Substitutions in a minibinder against the phycoerythrocyanin alpha chain

The starting design was a helical minibinder of 77 residues, modelled against a largely helical surface of the phycoerythrocyanin alpha chain from Nostoc sp.

Target sequence: MKTPLTEAISAADVRGSYLSNTEMQAVFGRFNRARAGLAAAQAFSNNGKKWAEAAANHVYQKFPYTTQMSGPQYASTPEGKSKCVRDIDHYLRTISYCCVVGGTGPLDEYVVSGLSELNSALGLSPSWYVAALEFVRDNHGLNGDVAGEANIYLNYAINALS

Starting design: MTKDEMIQILKNYIDLVAEARPFPLDKGGFNEGLSRKLIDDVLEDTEQIIRILQDYYPGSQDLEDLMAKYKRFAALF

Predicted starting complex, target first:
């Protein structure tokens, strides 16, 4: 899993050298941010389902066809809505893991390796998840350094899906 | 950054994760495999940076004490 430390080791290995001062600062910066990161992860754990439900409702308002079209990939049925909430919750939980490790590794494995596609029943454009994650970013109500940590990984996921 | 500052940062991190360890991780849930991999990677990262510091400061008793603290922490998982 990619972390500031594994990135620094990889770069140093390519150079054939010890970790640089900049790399050590990045590694230890992650450990220093850990209090805010774990607080953010706790907020996702406490609020994840509620935030996913609110974000799903925002998706339905922004893209009315999501509840109007027939098919297992749409949210026109209670089952389709449950899947939408579940899929959004999976992204939020993966973001909480980034907050724990202090890096993007969990999202990189979930999104880049195709795990999100294997776990998602929806074959739609990622624009649903972008809208959902933007809603959570703008409405989580977190403050200070805790909001800063949460928003790092929310924005990373938004950019990766956009 | 001095050796002592790095040791203190790692001590604080170990204490923080030990305090918080049950709450952010998915136990028996959707991402149990990813959650378990997350725990293992957090432990591996922490051990690896301590071993790198032991290479940079050979014979340091403070780093041996930190490794012992890490091993007690790792036993919680």
């Amino acid at each position: 899993m990619k972390t500031p430390l594994t990135e620094a080791i990889s770069a140093a290995d390519v150079r054939g050298s010890y970790l640089s001062n900049t790399e050590m600062q990045a590694v230890f910066g992650r450990f220093n941010r850990a209090r805010a990161g774990l607080a953010a992860a706790q907020a996702f754990s406490n609020n994840g389902k509620k935030w996913a439900e609110a974000a799903a409702n925002h998706v339905y308002q922004k893209f009315p066809y999501t509840t109007q079209m027939s098919g297992p990939q749409y949210a026109s049925t209670p089952e389709g809505k449950s899947k939408c909430v579940r899929d959004i919750d999976h992204y939020l939980r993966t973001i909480s893991y980034c907050c724990v490790v202090g890096g993007t590794g969990p999202l990189d494995e979930y999104v880049v390796s195709g795990l999100s596609e294997l776990n998602s029943a929806l074959g739609l454009s990622p624009s649903w998840y972008v809208a959902a994650l933007e809603f959570v970013r703008d409405n989580h109500g977190l403050n200070g350094d805790v909001a800063g940590e949460a928003n790092i990984y929310l924005n990373y996921a938004i950019n990766a899906l956009s | 950054m001095t050796k002592d500052e790095m040791i203190q940062i790692l001590k604080n991190y170990i204490d923080l994760v030990a305090e918080a360890r049950p709450f952010p991780l998915d136990k028996g849930g959707f991402n149990e495999g990813l959650s378990r991999k997350l725990i293992d990677d957090v432990l591996e990262d922490t051990e690896q940076i301590i071993r790198i510091l032991q290479d940079y400061y050979p014979g340091s008793q403070d780093l041996e004490d930190l490794m012992a603290k890490y091993k007690r922490f790792a036993a919680l998982f």

The binder's first two helices enclosed target Phe28 and Phe31, while the connecting loop and the start of helix 2 lay against target Arg93, Tyr97 and their neighbours. All structures and outcomes were computed, and none was measured in an experiment. Each round was compared with the working design, the best so far, and substitutions were carried forward only where stated.

Round 1. Arginine was put in place of Lys37, a helix 2 residue that touched target Met1 and formed a salt bridge with target Glu109. Set against the starting design, the variant was predicted to be an equivalent binder. Arginine kept both partners, suggesting that either positive side chain could serve.

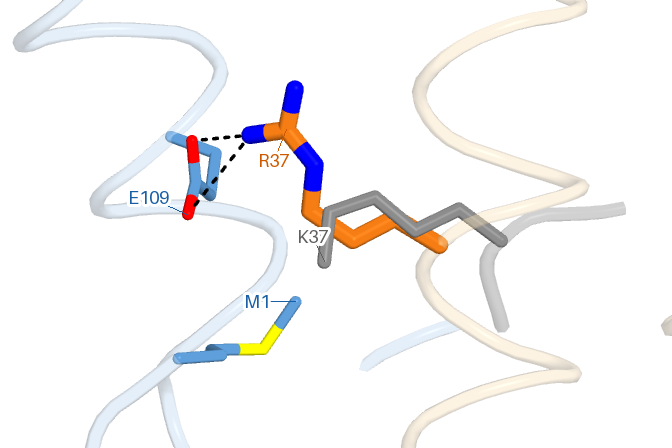
Arginine in place of Lys37 beside target Met1 and Glu109, with the old side chain gray, the new one orange and target residues blue. These views use one predicted model apiece and draw its polar contacts as dashes; the text follows the consensus of the predictions, so the two can differ.

Round 2. Aspartate was put in place of Phe23, which rested on target Gln42 from the end of helix 1. Predicted recognition of the target continued essentially unaltered. Aspartate found no lasting partner, so the ring's contact had probably contributed little.

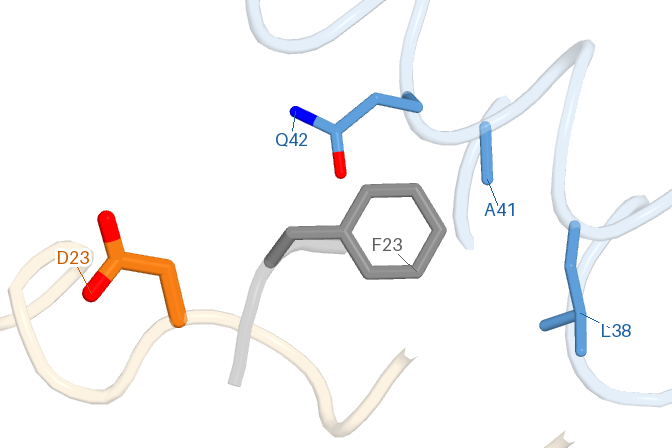
Aspartate in place of Phe23, with target Leu38, Ala41 and Gln42.

Round 3. Glutamine was put in place of Phe30, a loop residue lying against target His90. So edited, the binder was predicted to bind less strongly, though with some doubt. Its position on the target was uncertain, leaving no reliable contacts to explain the result.

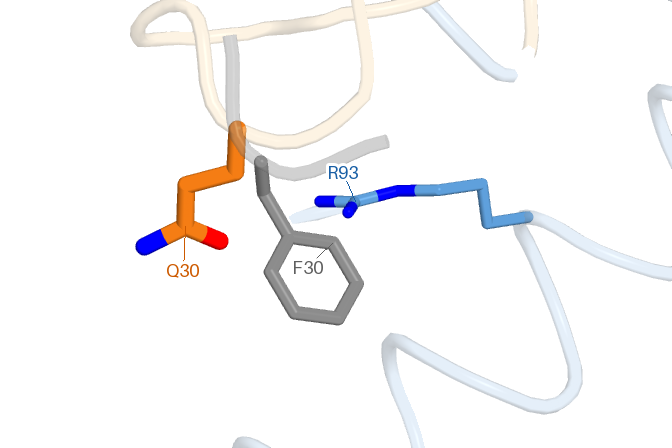
Glutamine in place of Phe30 near target Arg93, with the earlier binder superimposed on the new pose.

Round 4. Tyrosine was put in place of both Met6 and Phe23, and methionine in place of Leu38. The first two had touched target Phe28 and Gln42 respectively, and the leucine, in helix 2, had met target Met1, Tyr97, Val100 and Val101. The combination hurt computed binding. The binder could not be placed reliably, and no single substitution could be blamed.

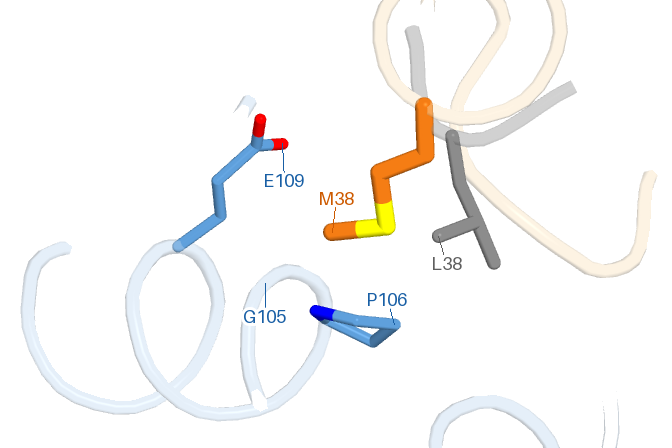
Methionine in place of Leu38 near target Gly105, Pro106 and Glu109, with the earlier binder superimposed on the new pose.

Round 5. Methionine was put in place of Tyr13, phenylalanine in place of Ala20 and serine in place of Phe30. In helix 1, the tyrosine had hydrogen-bonded to target Arg30 and touched target Phe31 and Ala34, and the alanine had grazed target Leu38; the loop phenylalanine had met target His90. Incorporating all three scarcely altered predicted affinity. The binder sat differently, with Met13 on target Leu38 and Val100, Phe20 on target Ser45, Ser96 and Tyr97, and Ser30 free. The new packing may have offset what was lost.

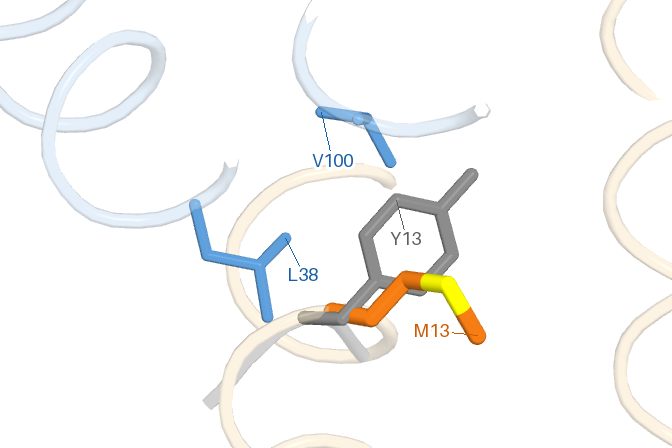
Methionine in place of Tyr13 near target Leu38 and Val100, with the earlier binder superimposed on the new pose.

Round 6. Methionine was put in place of Tyr56, which lay against target Tyr18 at the end of helix 2 and hydrogen-bonded to the backbone of target Leu19. The binder was expected to hold about as tightly as before. Methionine only brushed target Met24, so the tyrosine's contacts were apparently dispensable or compensated elsewhere.

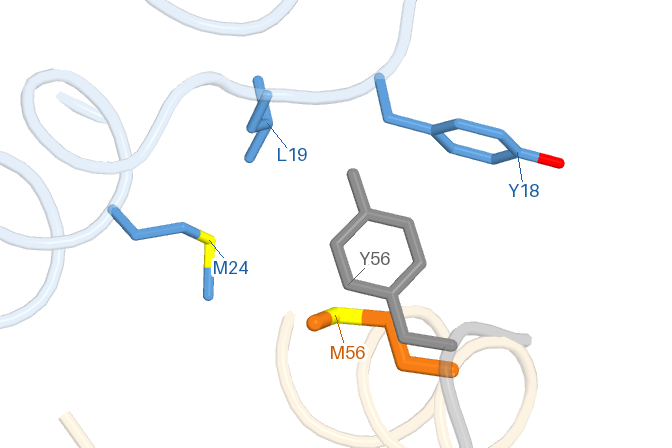
Methionine in place of Tyr56, with target Tyr18, Leu19 and Met24.

Round 7. Glutamine was put in place of Asp41, a helix 2 residue that touched target Met1 and hydrogen-bonded to its backbone. The variant was predicted to be a far stronger binder and became the working design. Glutamine preserved the bond and also reached target Thr3. A longer, uncharged side chain probably fitted the target's N-terminal segment better.

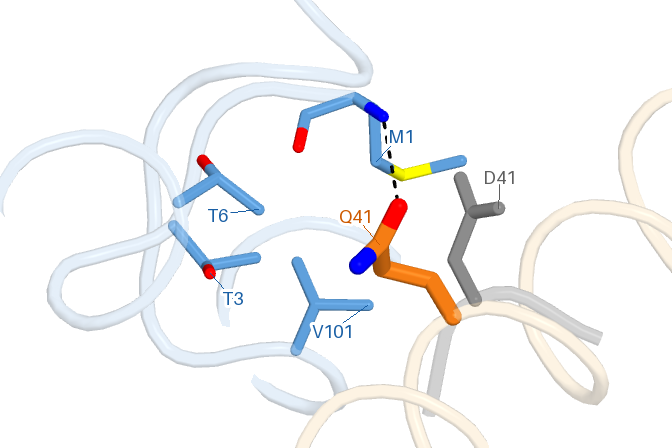
Glutamine in place of Asp41, with target Met1, Thr3, Thr6 and Val101.

Round 8. Tryptophan was put in place of Met6, and leucine in place of both Gln41 and Ile49. The methionine had touched target Phe28, the glutamine target Met1 and Thr3, and the isoleucine a hydrophobic patch of target Leu5, Met24, Val27, Phe28 and Phe31. Modelled recognition deteriorated sharply. Tryptophan spread onto target Met24 and Gln25, and binder Leu49 still covered the patch, but binder Leu41 lacked the hydrogen bond to target Met1. That loss was a plausible cause, although it was not tested alone.

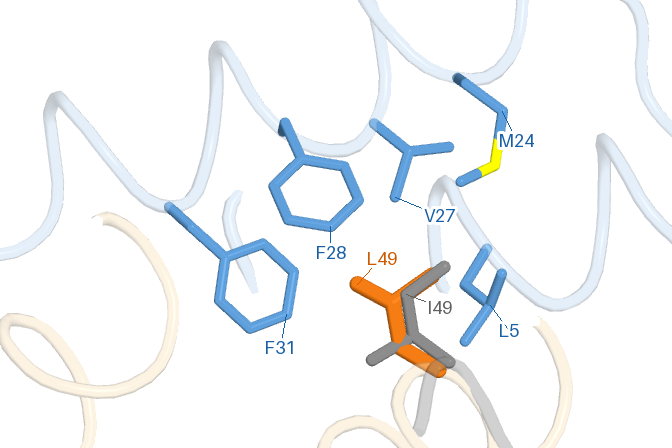
Leucine in place of Ile49, with target Leu5, Met24, Val27, Phe28 and Phe31.

Round 9. Arginine was again put in place of Lys37, the partner of target Glu109, now with Gln41 in the binder. This variant was predicted to bind about as strongly as the working design. The salt bridge persisted, consistent with charge mattering more than shape for this pairing.

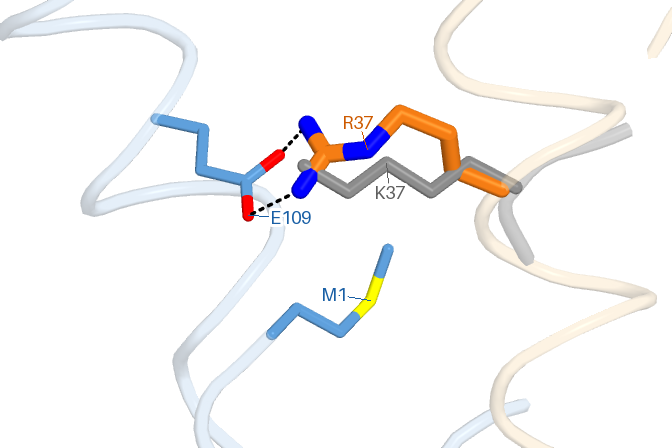
Arginine in place of Lys37, with target Met1 and Glu109.

Round 10. Threonine was put in place of the binder's Ile9, which contacted target Phe28, Phe31 and Asn32 from helix 1. This neither helped nor hurt computed binding appreciably. Threonine gave up the asparagine but still met both rings, perhaps because it retained a branched shape and a methyl group.

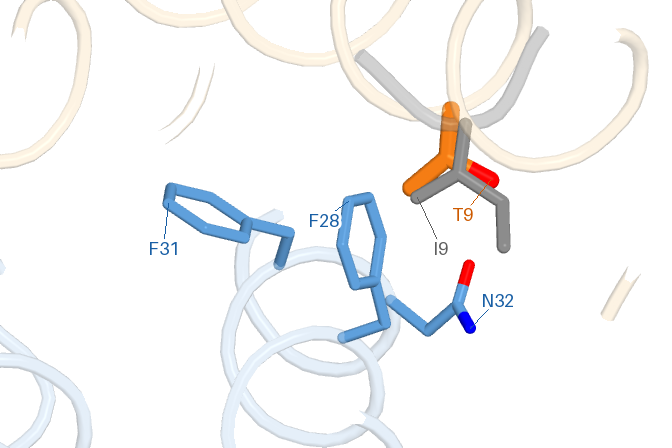
Threonine in place of Ile9, with target Phe28, Phe31 and Asn32.

Round 11. Helix 2 received tryptophan in place of Leu38 and valine in place of both Asp45 and Ile52. The leucine had sat among target Met1, Tyr97, Val100 and Val101, the aspartate had hydrogen-bonded to target Thr3, and the isoleucine had touched target Ile9. Incorporating these greatly reduced predicted affinity. No dependable arrangement emerged, so crowding by tryptophan and the removal of a hydrogen-bonding side chain remained conjectures.

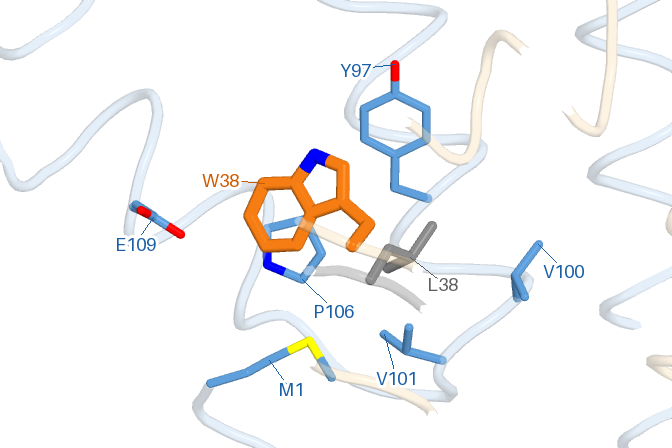
Tryptophan in place of Leu38, with target Met1, Tyr97, Val100, Val101 and Pro106.

Round 12. Tryptophan was put in place of Met6, methionine in place of Phe23 and phenylalanine in place of Ile49. The old residues had touched target Phe28, target Val100 and the hydrophobic patch, respectively. Following these substitutions, the binder was expected to bind far less tightly. Tryptophan added target Met24 and Gln25, methionine met target Ala41, Gln42 and Ser45, and phenylalanine lost target Met24 and Phe28. Two bulky rings may have fitted poorly around one patch, but their effects were not separated.

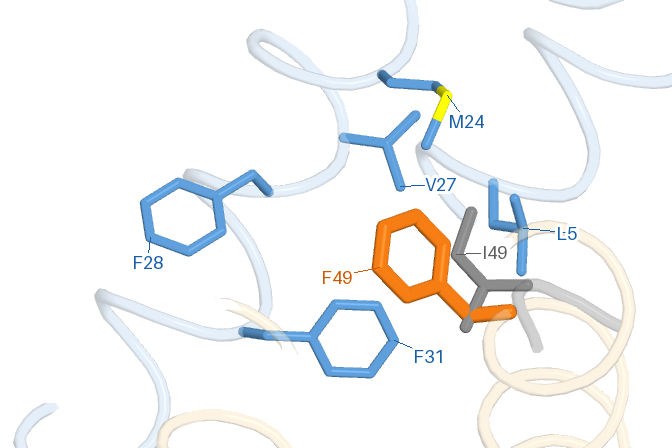
Phenylalanine in place of Ile49, with target Leu5, Met24, Val27, Phe28 and Phe31.

Round 13. Asparagine was put in place of Lys37, which was salt-bridged to target Glu109. Set against the working design, the variant was a comparable binder in the prediction. Asparagine only skimmed target Met1 and Glu109, implying that the bridge had added little.

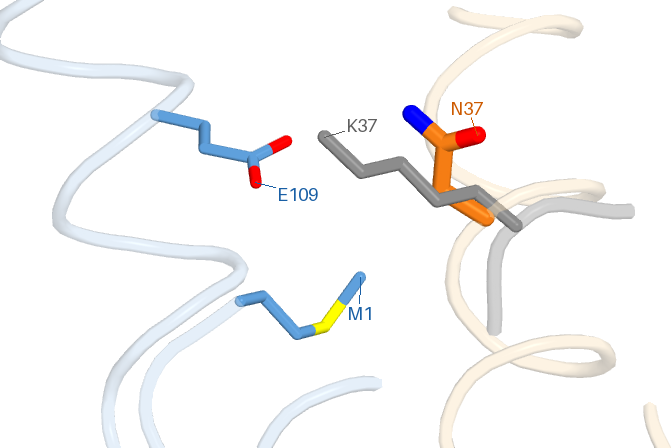
Asparagine in place of Lys37, with target Met1 and Glu109.

Round 14. Valine was put in place of both Phe30 and Ile49, and methionine in place of Ser35 in helix 2. The phenylalanine had touched target His90 and Tyr110, the isoleucine had covered the hydrophobic patch, and the serine had grazed target Tyr97. Predicted recognition deteriorated. Methionine settled on target Tyr97, but binder Val30 lost target His90, and binder Val49 lost target Met24 and Val27. The smaller valines probably covered too little surface, though neither was tested alone.

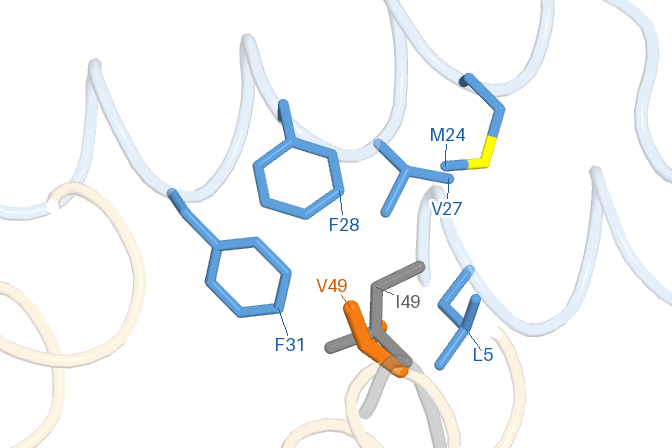
Valine in place of Ile49, with target Leu5, Met24, Val27, Phe28 and Phe31.

Round 15. Glutamate was put in place of Phe23, then resting on target Val100. The edited binder was predicted to bind slightly more strongly and became the working design. Glutamate formed a hydrogen bond with target Ser45 and a salt bridge with target Arg93. Its extra length may have let it reach partners that aspartate had missed in round 2.

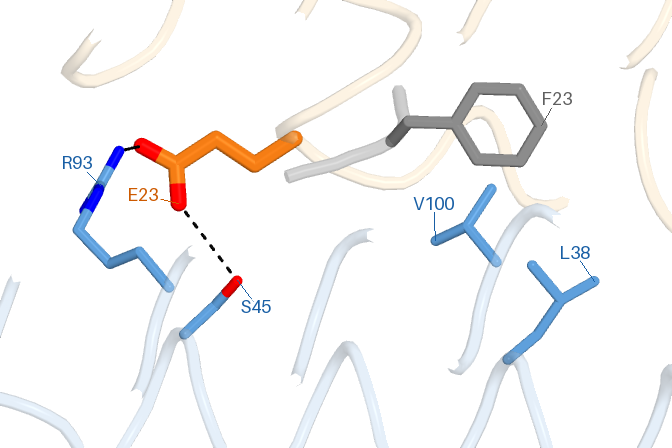
Glutamate in place of Phe23, with target Leu38, Ser45, Arg93 and Val100.

Round 16. With Glu23 in the binder, arginine was put in place of Lys37, still paired with target Glu109. Computed binding was neither helped nor hurt to any real degree. Arginine kept the bridge and added packing against that glutamate, apparently to little effect.

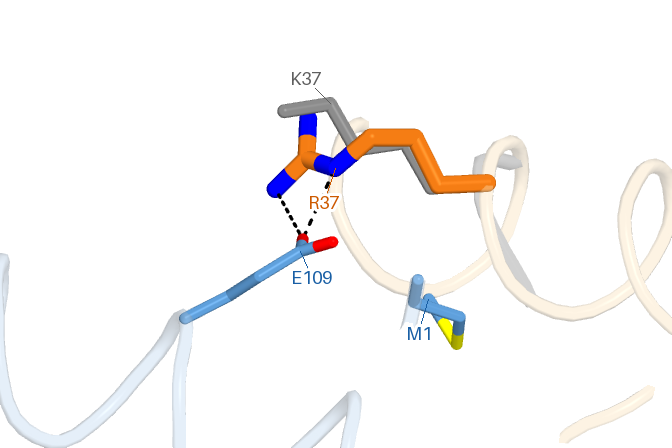
Arginine in place of Lys37, with target Met1 and Glu109.

Round 17. Valine was put in place of both Pro24 and Leu38, and arginine in place of Ser35. The proline, late in helix 1, had touched target Tyr97 and Val100, the leucine had met those and target Val101, and the serine had hydrogen-bonded to target Tyr97. Incorporating the three boosted predicted affinity, and all entered the working design. Binder Val24 contacted target Ala41, Gln42 and Val100, binder Arg35 lay on target Tyr97, and binder Val38 met target Met1, Tyr97, Val101 and Pro106. Broader nonpolar packing may have been responsible, but the gain could be credited only to the set.

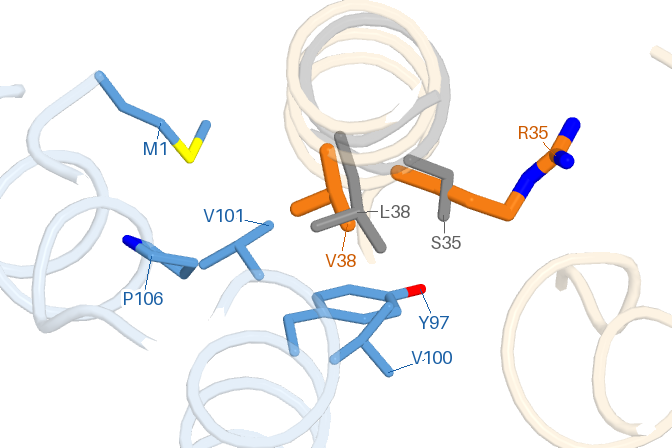
Valine in place of Leu38 and arginine in place of Ser35, with target Met1, Tyr97, Val100, Val101 and Pro106.

Round 18. Isoleucine was put in place of Val24, which sat among target Ala41, Gln42 and Val100. Following this substitution, the binder was expected to bind less tightly. Both isoleucine and the adjacent binder Leu25 lost contact with target Val100, suggesting that the added carbon displaced this end of the helix.

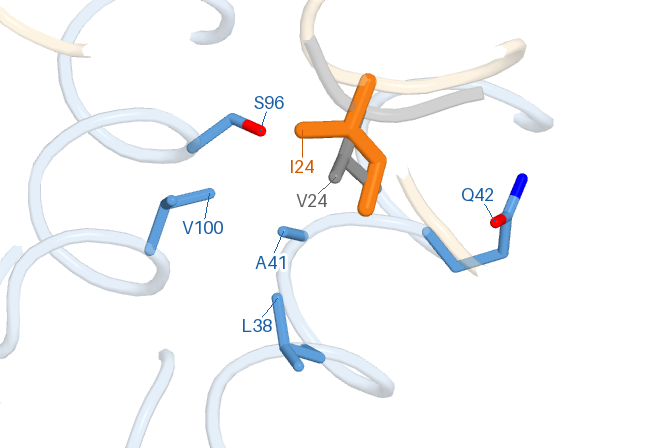
Isoleucine in place of Val24, with target Leu38, Ala41, Gln42, Ser96 and Val100.

Round 19. Lysine was put in place of Gln61, a helix 3 residue with no persistent target contact. The variant was predicted to be an equivalent binder. Lysine also found no partner, presumably because the position lay away from the interface.

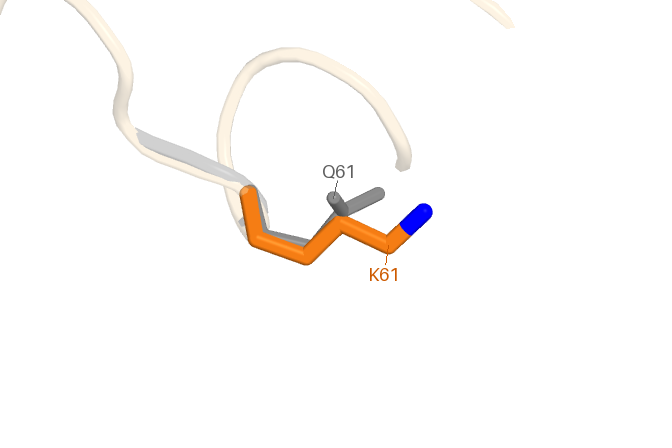
Lysine in place of Gln61, with no target residue near enough to be drawn.

The best design overall was that of round 17, which carried Glu23, Val24, Arg35, Val38 and Gln41. Its interface was modelled with confidence, and it was predicted to bind far better than the starting design.

Final design: MTKDEMIQILKNYIDLVAEARPEVLDKGGFNEGLRRKVIDQVLEDTEQIIRILQDYYPGSQDLEDLMAKYKRFAALF

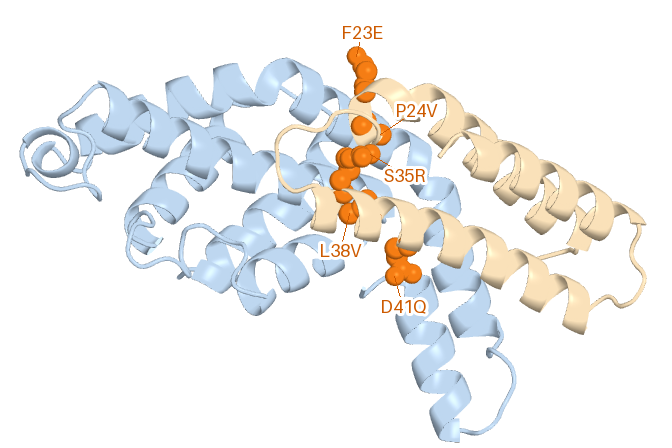
The final complex, with the target pale blue, the binder pale orange and side chains that differ from the start as orange spheres.

The predictions favored a binder that covered two nonpolar areas of the target. Binder Met6, Ile9, Leu10 and Ile49 gathered around target Phe28 and Phe31, while binder Val24, Phe30, Leu34, Arg35 and Val38 covered the surface around target Tyr97 and Val100. Valine was preferred to isoleucine at binder position 24, and phenylalanine probably to glutamine at 30. Among the binder's polar positions, the clearest preference was for glutamine at 41, bonded to the backbone of target Met1. A slight one was for glutamate at 23, which in the final model hydrogen-bonded to target Gln42.

The predictions disfavored every combination that replaced binder Ile49, put an aromatic residue at position 6, or put methionine or tryptophan at 38, although none of these changes was isolated. Binder positions 9, 37, 56 and 61 tolerated the substitutions tried but gained nothing from them.